The starting design was a nanobody directed against a HEPN domain-containing protein. All structures and binding effects described here were predicted by computation, and none was measured in a laboratory.

Target sequence: MKKLTEEWLRAAKDDLDVIEKILGEAHLSHITAFHAQQCIEKVFKAVYEEHGIESRKIHNLITLYGGIEDVLGQEMDLALLKTLDSLYIEARYPGELGLLPSGRPSLADAEKFSDYAKSVYEGVRTLLERR

Starting nanobody: QVQLVESGGGLVQAGGSLRLSCAASGFTSDIDAGYWYRQAPGKEREWVAAIFSFKDYIEYADSVKGRFTISRDNAKNTVYLQMNSLKPEDTAVYYCYVEDDDPYWGQGTQVTVSA

Backbone model:
Amino acid sequence: MKKLTEEWLRAAKDDLDVIEKILGEAHLSHITAFHAQQCIEKVFKAVYEEHGIESRKIHNLITLYGGIEDVLGQEMDLALLKTLDSLYIEARYPGELGLLPSGRPSLADAEKFSDYAKSVYEGVRTLLERR
Amino acid sequence: QVQLVESGGGLVQAGGSLRLSCAASGFTSDIDAGYWYRQAPGKEREWVAAIFSFKDYIEYADSVKGRFTISRDNAKNTVYLQMNSLKPEDTAVYYCYVEDDDPYWGQGTQVTVSA
């Protein structure tokens, strides 16, 4: 495994570690969603790096997935990726009324985002270690 | 220079239709992802629809499913939102958000649906 690939995976793991510390806090559910999006983005970029695929300078998870679908070895939940992308966009481009115009995710949704990010991380980590 | 221009807004009676356009200029490639958002007076901006080049994946907010259709024309670098069966609750400024390598927002177009 390349050094930069390992750095991407380490950075993705840090996002999961943050989530684990805050997951039980409903008022921080939007932070959980942000770190879940960041974890998956970094995991995808690790795949780009390890396979020598030219990386895109974007945050959109569905577009990033499209560039690595053939080598990722698992089918992604596009509806869930879109939801994380939307929450990420809302967090970066606040309206006049705040950073989260659609409100915070429920605790149940935050747990779903956390579980999905973990699953993607572990599945890809296993895939890349077997190369 | 990349620019996004929304058009097609206006005043329409409930039950009517409008077609919004988001024309992208200065892009050198096809649009990877296109989104429509809307913001009603005194309310938060909310997501409405998204279209992705990957597998032509499309998704809608529950509030507009079956009434709105998102589409794109790559020859014109334009994303569309066909809005049918419009309701007063659809009254808002509609913004497009598109992504190539960098994210871009349009300036918005007003849609007003009278009872």

Numbering runs sequentially along each chain, without an antibody numbering scheme. The nanobody's CDR2 residues F52, F54 and Y57 gathered around I62 on a target helix, while its Y35, Y97 and W105 met the target's I89. Binder D32 and D101 formed salt bridges with target R56, and binder K55 formed one with target E69. Each candidate carried one replacement and was compared with the template, the best design up to that point.

## Candidate 1: Y57→F

According to the structural model, Y57→F in CDR2 left binding about the same. Tyrosine had rested against target I62 and L78 and hydrogen-bonded to the backbone of A79. Phenylalanine gave up that bond but touched all of these residues and K82, while binder R45 and W105 reached target L99. The hydroxyl appeared dispensable, and the template stayed unchanged.

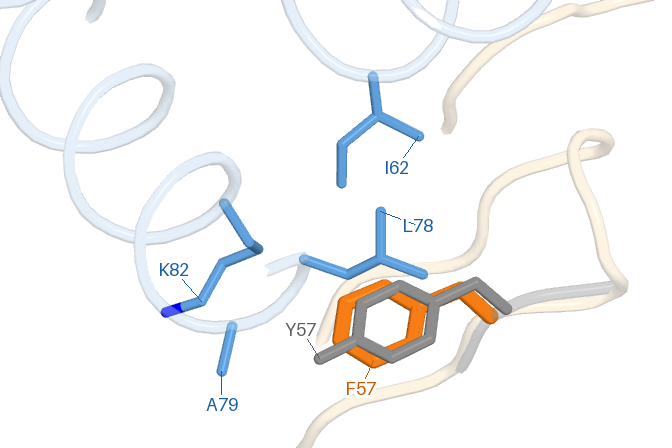
Y57→F beside target I62, L78, A79 and K82, with the old side chain gray, the new one orange and target residues blue. Here and below, any dashes link polar atoms that lie close in one sampled model; the text follows the consensus of the predictions, so the two can differ.

## Candidate 2: E59→Y

The predicted affinity for E59→Y, in CDR2, fell far below the template's. Glutamate had lain against target A79 and K82. With tyrosine, the complex could not be modelled reliably, so lost charge near the lysine and excess bulk remained only possible explanations. E59 was kept.

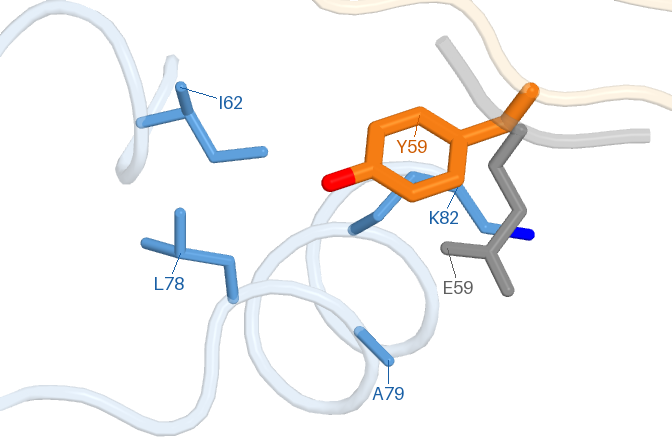
E59→Y with target I62, L78, A79 and K82.

## Candidate 3: Y57→I

The model said Y57→I greatly weakened the interface, and it was dropped. No dependable placement emerged to compare with tyrosine's contacts at target I62, L78 and A79. Since phenylalanine had been tolerated, the short, branched isoleucine probably lacked the reach or flat face of a ring.

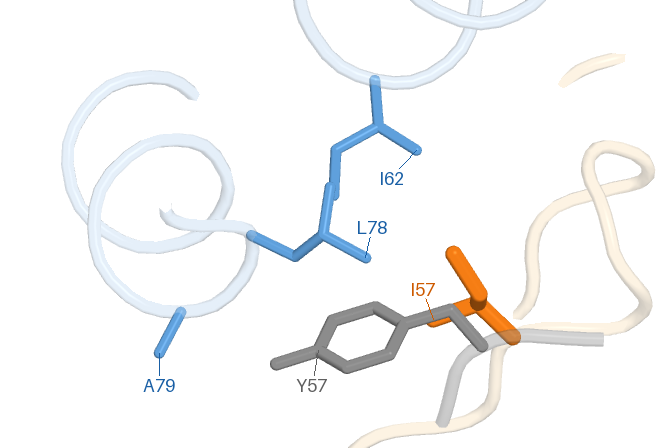
Y57→I with target I62, L78 and A79.

## Candidate 4: F52→G

F52→G in CDR2 was expected to weaken the complex severely. Phenylalanine had contacted target N60, I62 and K82, whereas the glycine variant had no trustworthy bound arrangement. Removing the side chain plausibly left a hole in the interface, and the template retained F52.

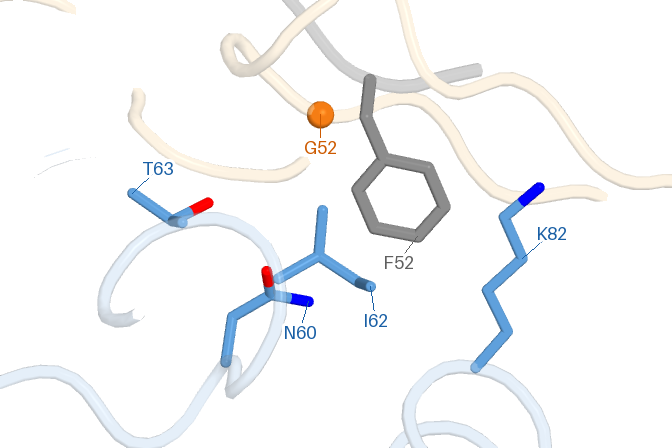
F52→G with target N60, I62, T63 and K82.

## Candidate 5: D100→N

D100→N in CDR3 was likely an improvement in predicted binding. Both residues hydrogen-bonded to target R56 through their own backbone. Elsewhere, binder E44 traded contact with target P101 for a hydrogen bond to the backbone of target G103. Removing a charge may have eased repulsion within the acidic CDR3, though the contacts did not establish a cause. This candidate became the template.

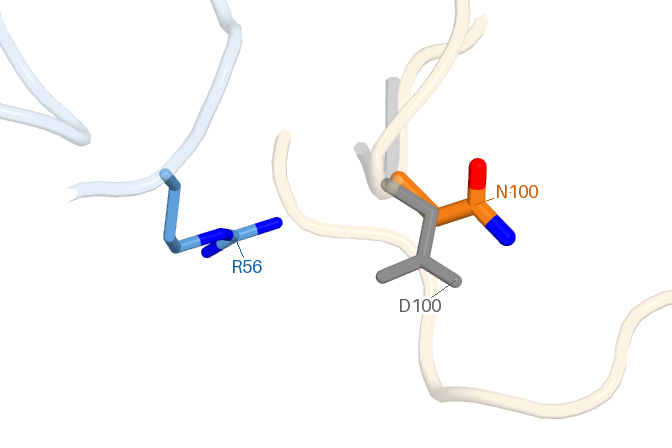
D100→N with target R56.

## Candidate 6: Y35→W

The short version for Y35→W in CDR1 was better predicted binding. Tyrosine had hydrogen-bonded to target N60 and touched I89. Tryptophan lost that bond but spread across the target's helical residues K82, D85, S86 and I89. Broader coverage by the larger ring apparently outweighed the polar contact, and W35 joined N100 in the template.

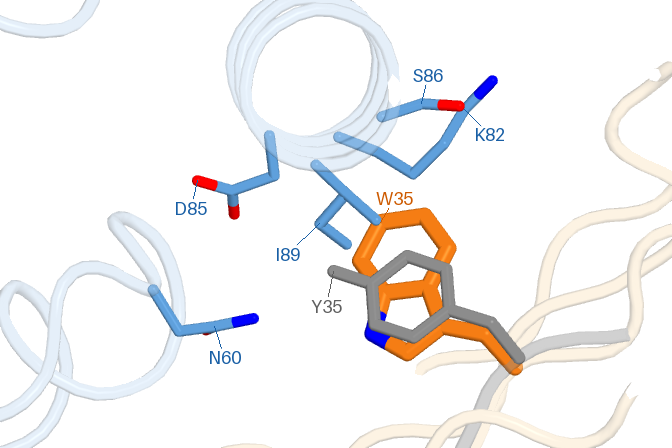
Y35→W with target N60, K82, D85, S86 and I89.

## Candidate 7: E99→D

According to the structural model, E99→D in CDR3 decreased binding. In the template, glutamate both leaned on and hydrogen-bonded to N60 in a target loop. Aspartate made only a hydrogen bond to that residue's backbone. With the charge unchanged, the shorter reach was the probable cost, and E99 stayed.

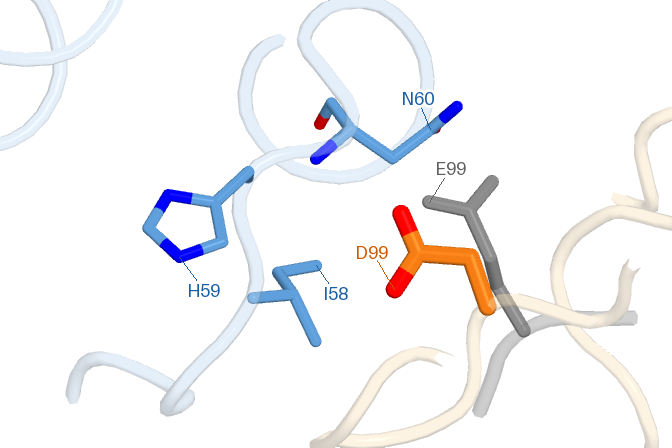
E99→D with target I58, H59 and N60.

## Candidate 8: F54→L

The affinity prediction for F54→L, in CDR2, was a steep decline. Phenylalanine had spanned target I62, Y65, G66, E69 and L78, while leucine no longer reached E69 or L78. Hydrophobicity alone seemed insufficient for this broad surface, and the replacement was discarded.

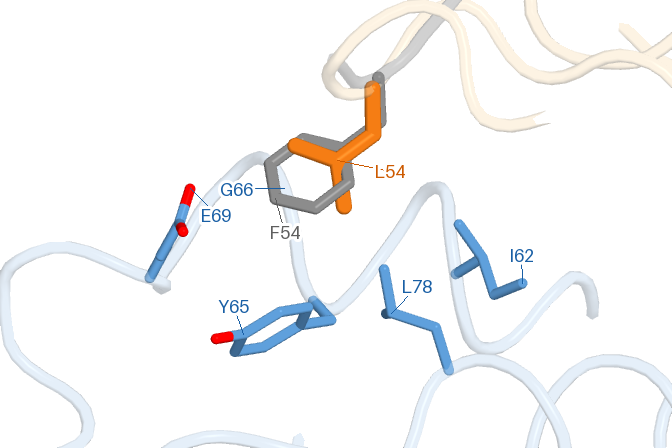
F54→L with target I62, Y65, G66, E69 and L78.

## Candidate 9: S29→G

The model said S29→G in CDR1 strengthened the interface. Neither residue made lasting contact with the target, so the contacts offered no explanation. Glycine allows more backbone conformations and may have helped the loop settle. G29 was carried into the template.

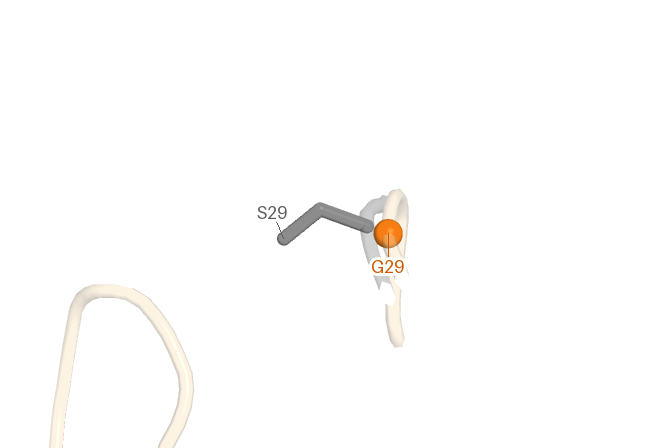
S29→G, with no target residue near enough to be drawn.

## Candidate 10: D30→N

D30→N in CDR1 was expected to leave the complex about as stable as before. Neither aspartate nor asparagine engaged the target consistently, suggesting that this charge mattered little. The template kept D30.

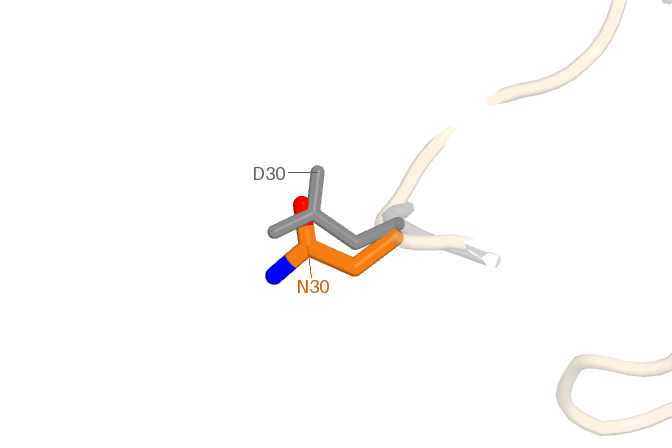
D30→N, with no target residue within drawing range.

## Candidate 11: P103→G

P103→G in CDR3 was likely a gain, as modelled. Proline had only grazed target Y93, and glycine made no persistent contact. Releasing proline's backbone constraint may have helped CDR3 fit, although no new contact showed this. The template now carried G29, W35, N100 and G103.

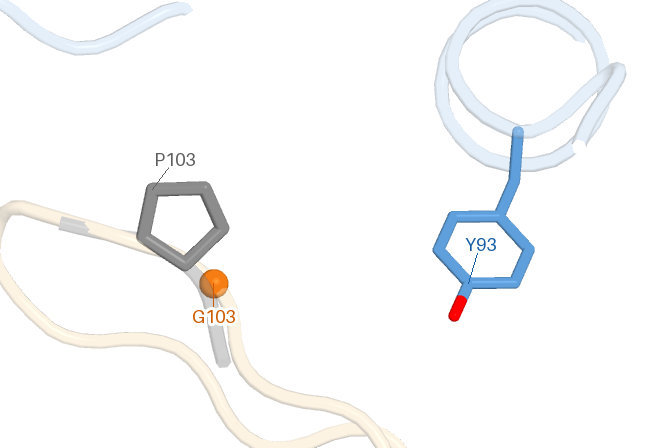
Binder P103→G with target Y93.

## Candidate 12: F52→L

In short, F52→L was predicted to bind far worse. In this template, phenylalanine touched target I62 and K82, but leucine held only I62. Binder Y37, R45 and Y57 picked up target I89, E90 and K82 respectively, while binder E59 lost target A79. These shifts apparently could not make up for the missing ring, and F52 remained.

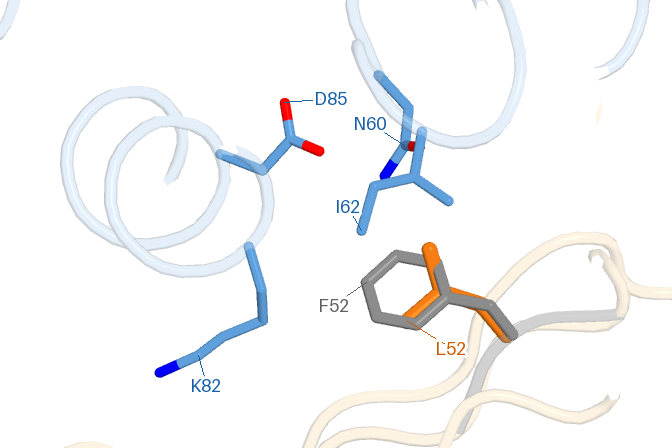
F52→L with target N60, I62, K82 and D85.

## Candidate 13: F52→Y

According to the structural model, F52→Y sharply decreased binding and was set aside. Tyrosine preserved phenylalanine's contacts with target I62 and K82 and added a hydrogen bond to D85, so the contacts alone did not explain the loss. Burying the hydroxyl may have cost more than the bond returned. Together with glycine and leucine, this suggested a space closely fitted to phenylalanine.

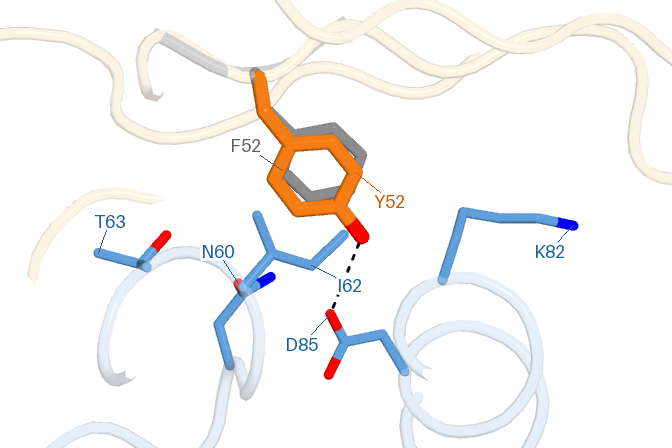
F52→Y with target N60, I62, T63, K82 and D85.

## Candidate 14: Y57→M

Predicted affinity for Y57→M declined from the template's. Methionine kept the contacts with target I62 and L78 but lacked the hydrogen bond to A79, and binder E59 also lost A79. Binder Y37 and E44 gained target I89 and G103 respectively, and binder R45 bonded to the backbone of target E90. Since phenylalanine had managed without the hydroxyl, the missing ring was the likelier cause. Y57 was retained.

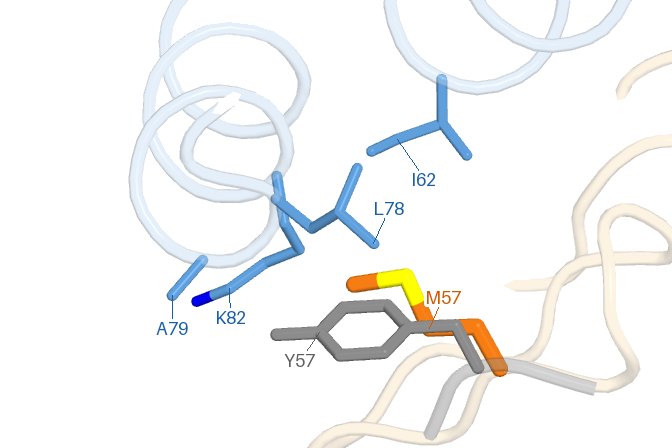
Y57→M with target I62, L78, A79 and K82.

## Candidate 15: Y57→F

The model said Y57→F, now made on the updated template, left the interface about as strong. Phenylalanine again exchanged the hydrogen bond to target A79 for contact with A79 and K82, while holding I62 and L78. Binder E59 also gained a salt bridge with target K82. The result supported the importance of the ring, but the template kept tyrosine.

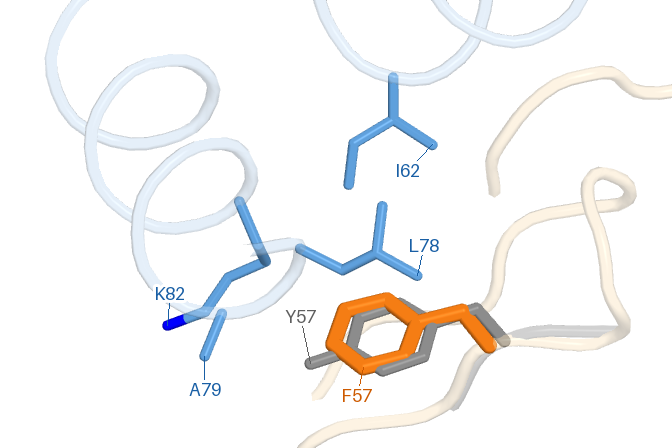
Y57→F with target I62, L78, A79 and K82.

## Candidate 16: W35→Y

W35→Y was expected to weaken the complex. Tyrosine recovered the hydrogen bond to target N60 and kept S86 and I89, but surrendered tryptophan's contacts with K82 and D85, although binder A50 now touched target K82. The reversal again pointed to the value of the wider ring, and W35 stayed.

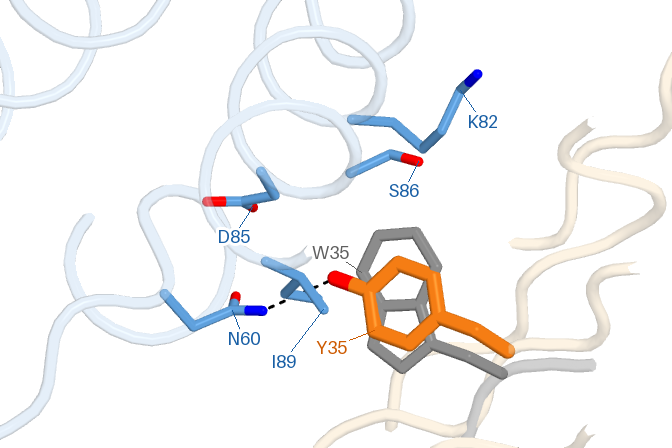
W35→Y with target N60, K82, D85, S86 and I89.

## The resulting design

The best design was candidate 11, combining S29→G, Y35→W, D100→N and P103→G. It was predicted to bind far better than the start, with a confidently modelled interface.

Final nanobody: QVQLVESGGGLVQAGGSLRLSCAASGFTGDIDAGWWYRQAPGKEREWVAAIFSFKDYIEYADSVKGRFTISRDNAKNTVYLQMNSLKPEDTAVYYCYVENDDGYWGQGTQVTVSA

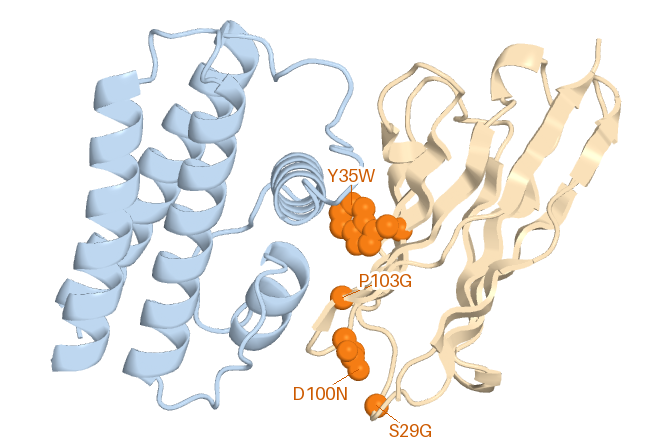
The whole final complex, with the target pale blue, the binder pale orange and side chains that differ from the start as orange spheres.

## What the target wants

The predictions favored aromatic side chains over the target's helices: phenylalanine at binder 52 against I62 and K82, phenylalanine at 54 across the patch around I62, Y65 and L78, tyrosine or phenylalanine at 57, and tryptophan at 35 over the stretch from K82 to I89. They also favored keeping glutamate at binder 59 beside target K82 and at binder 99 beside target N60.

Asparagine at binder 100 and glycine at 29 and 103 were preferred, possibly through effects on the loops themselves. The salt bridges to target R56 and E69 and the framework contacts persisted, but the binder residues making them were never replaced, so their importance remained untested.

The predictions argued against non-aromatic residues at binder 52, 54 or 57, tyrosine at 52 or 59, and a shorter acid at 99. In these models, a well-fitted ring generally counted for more than an extra hydrogen bond.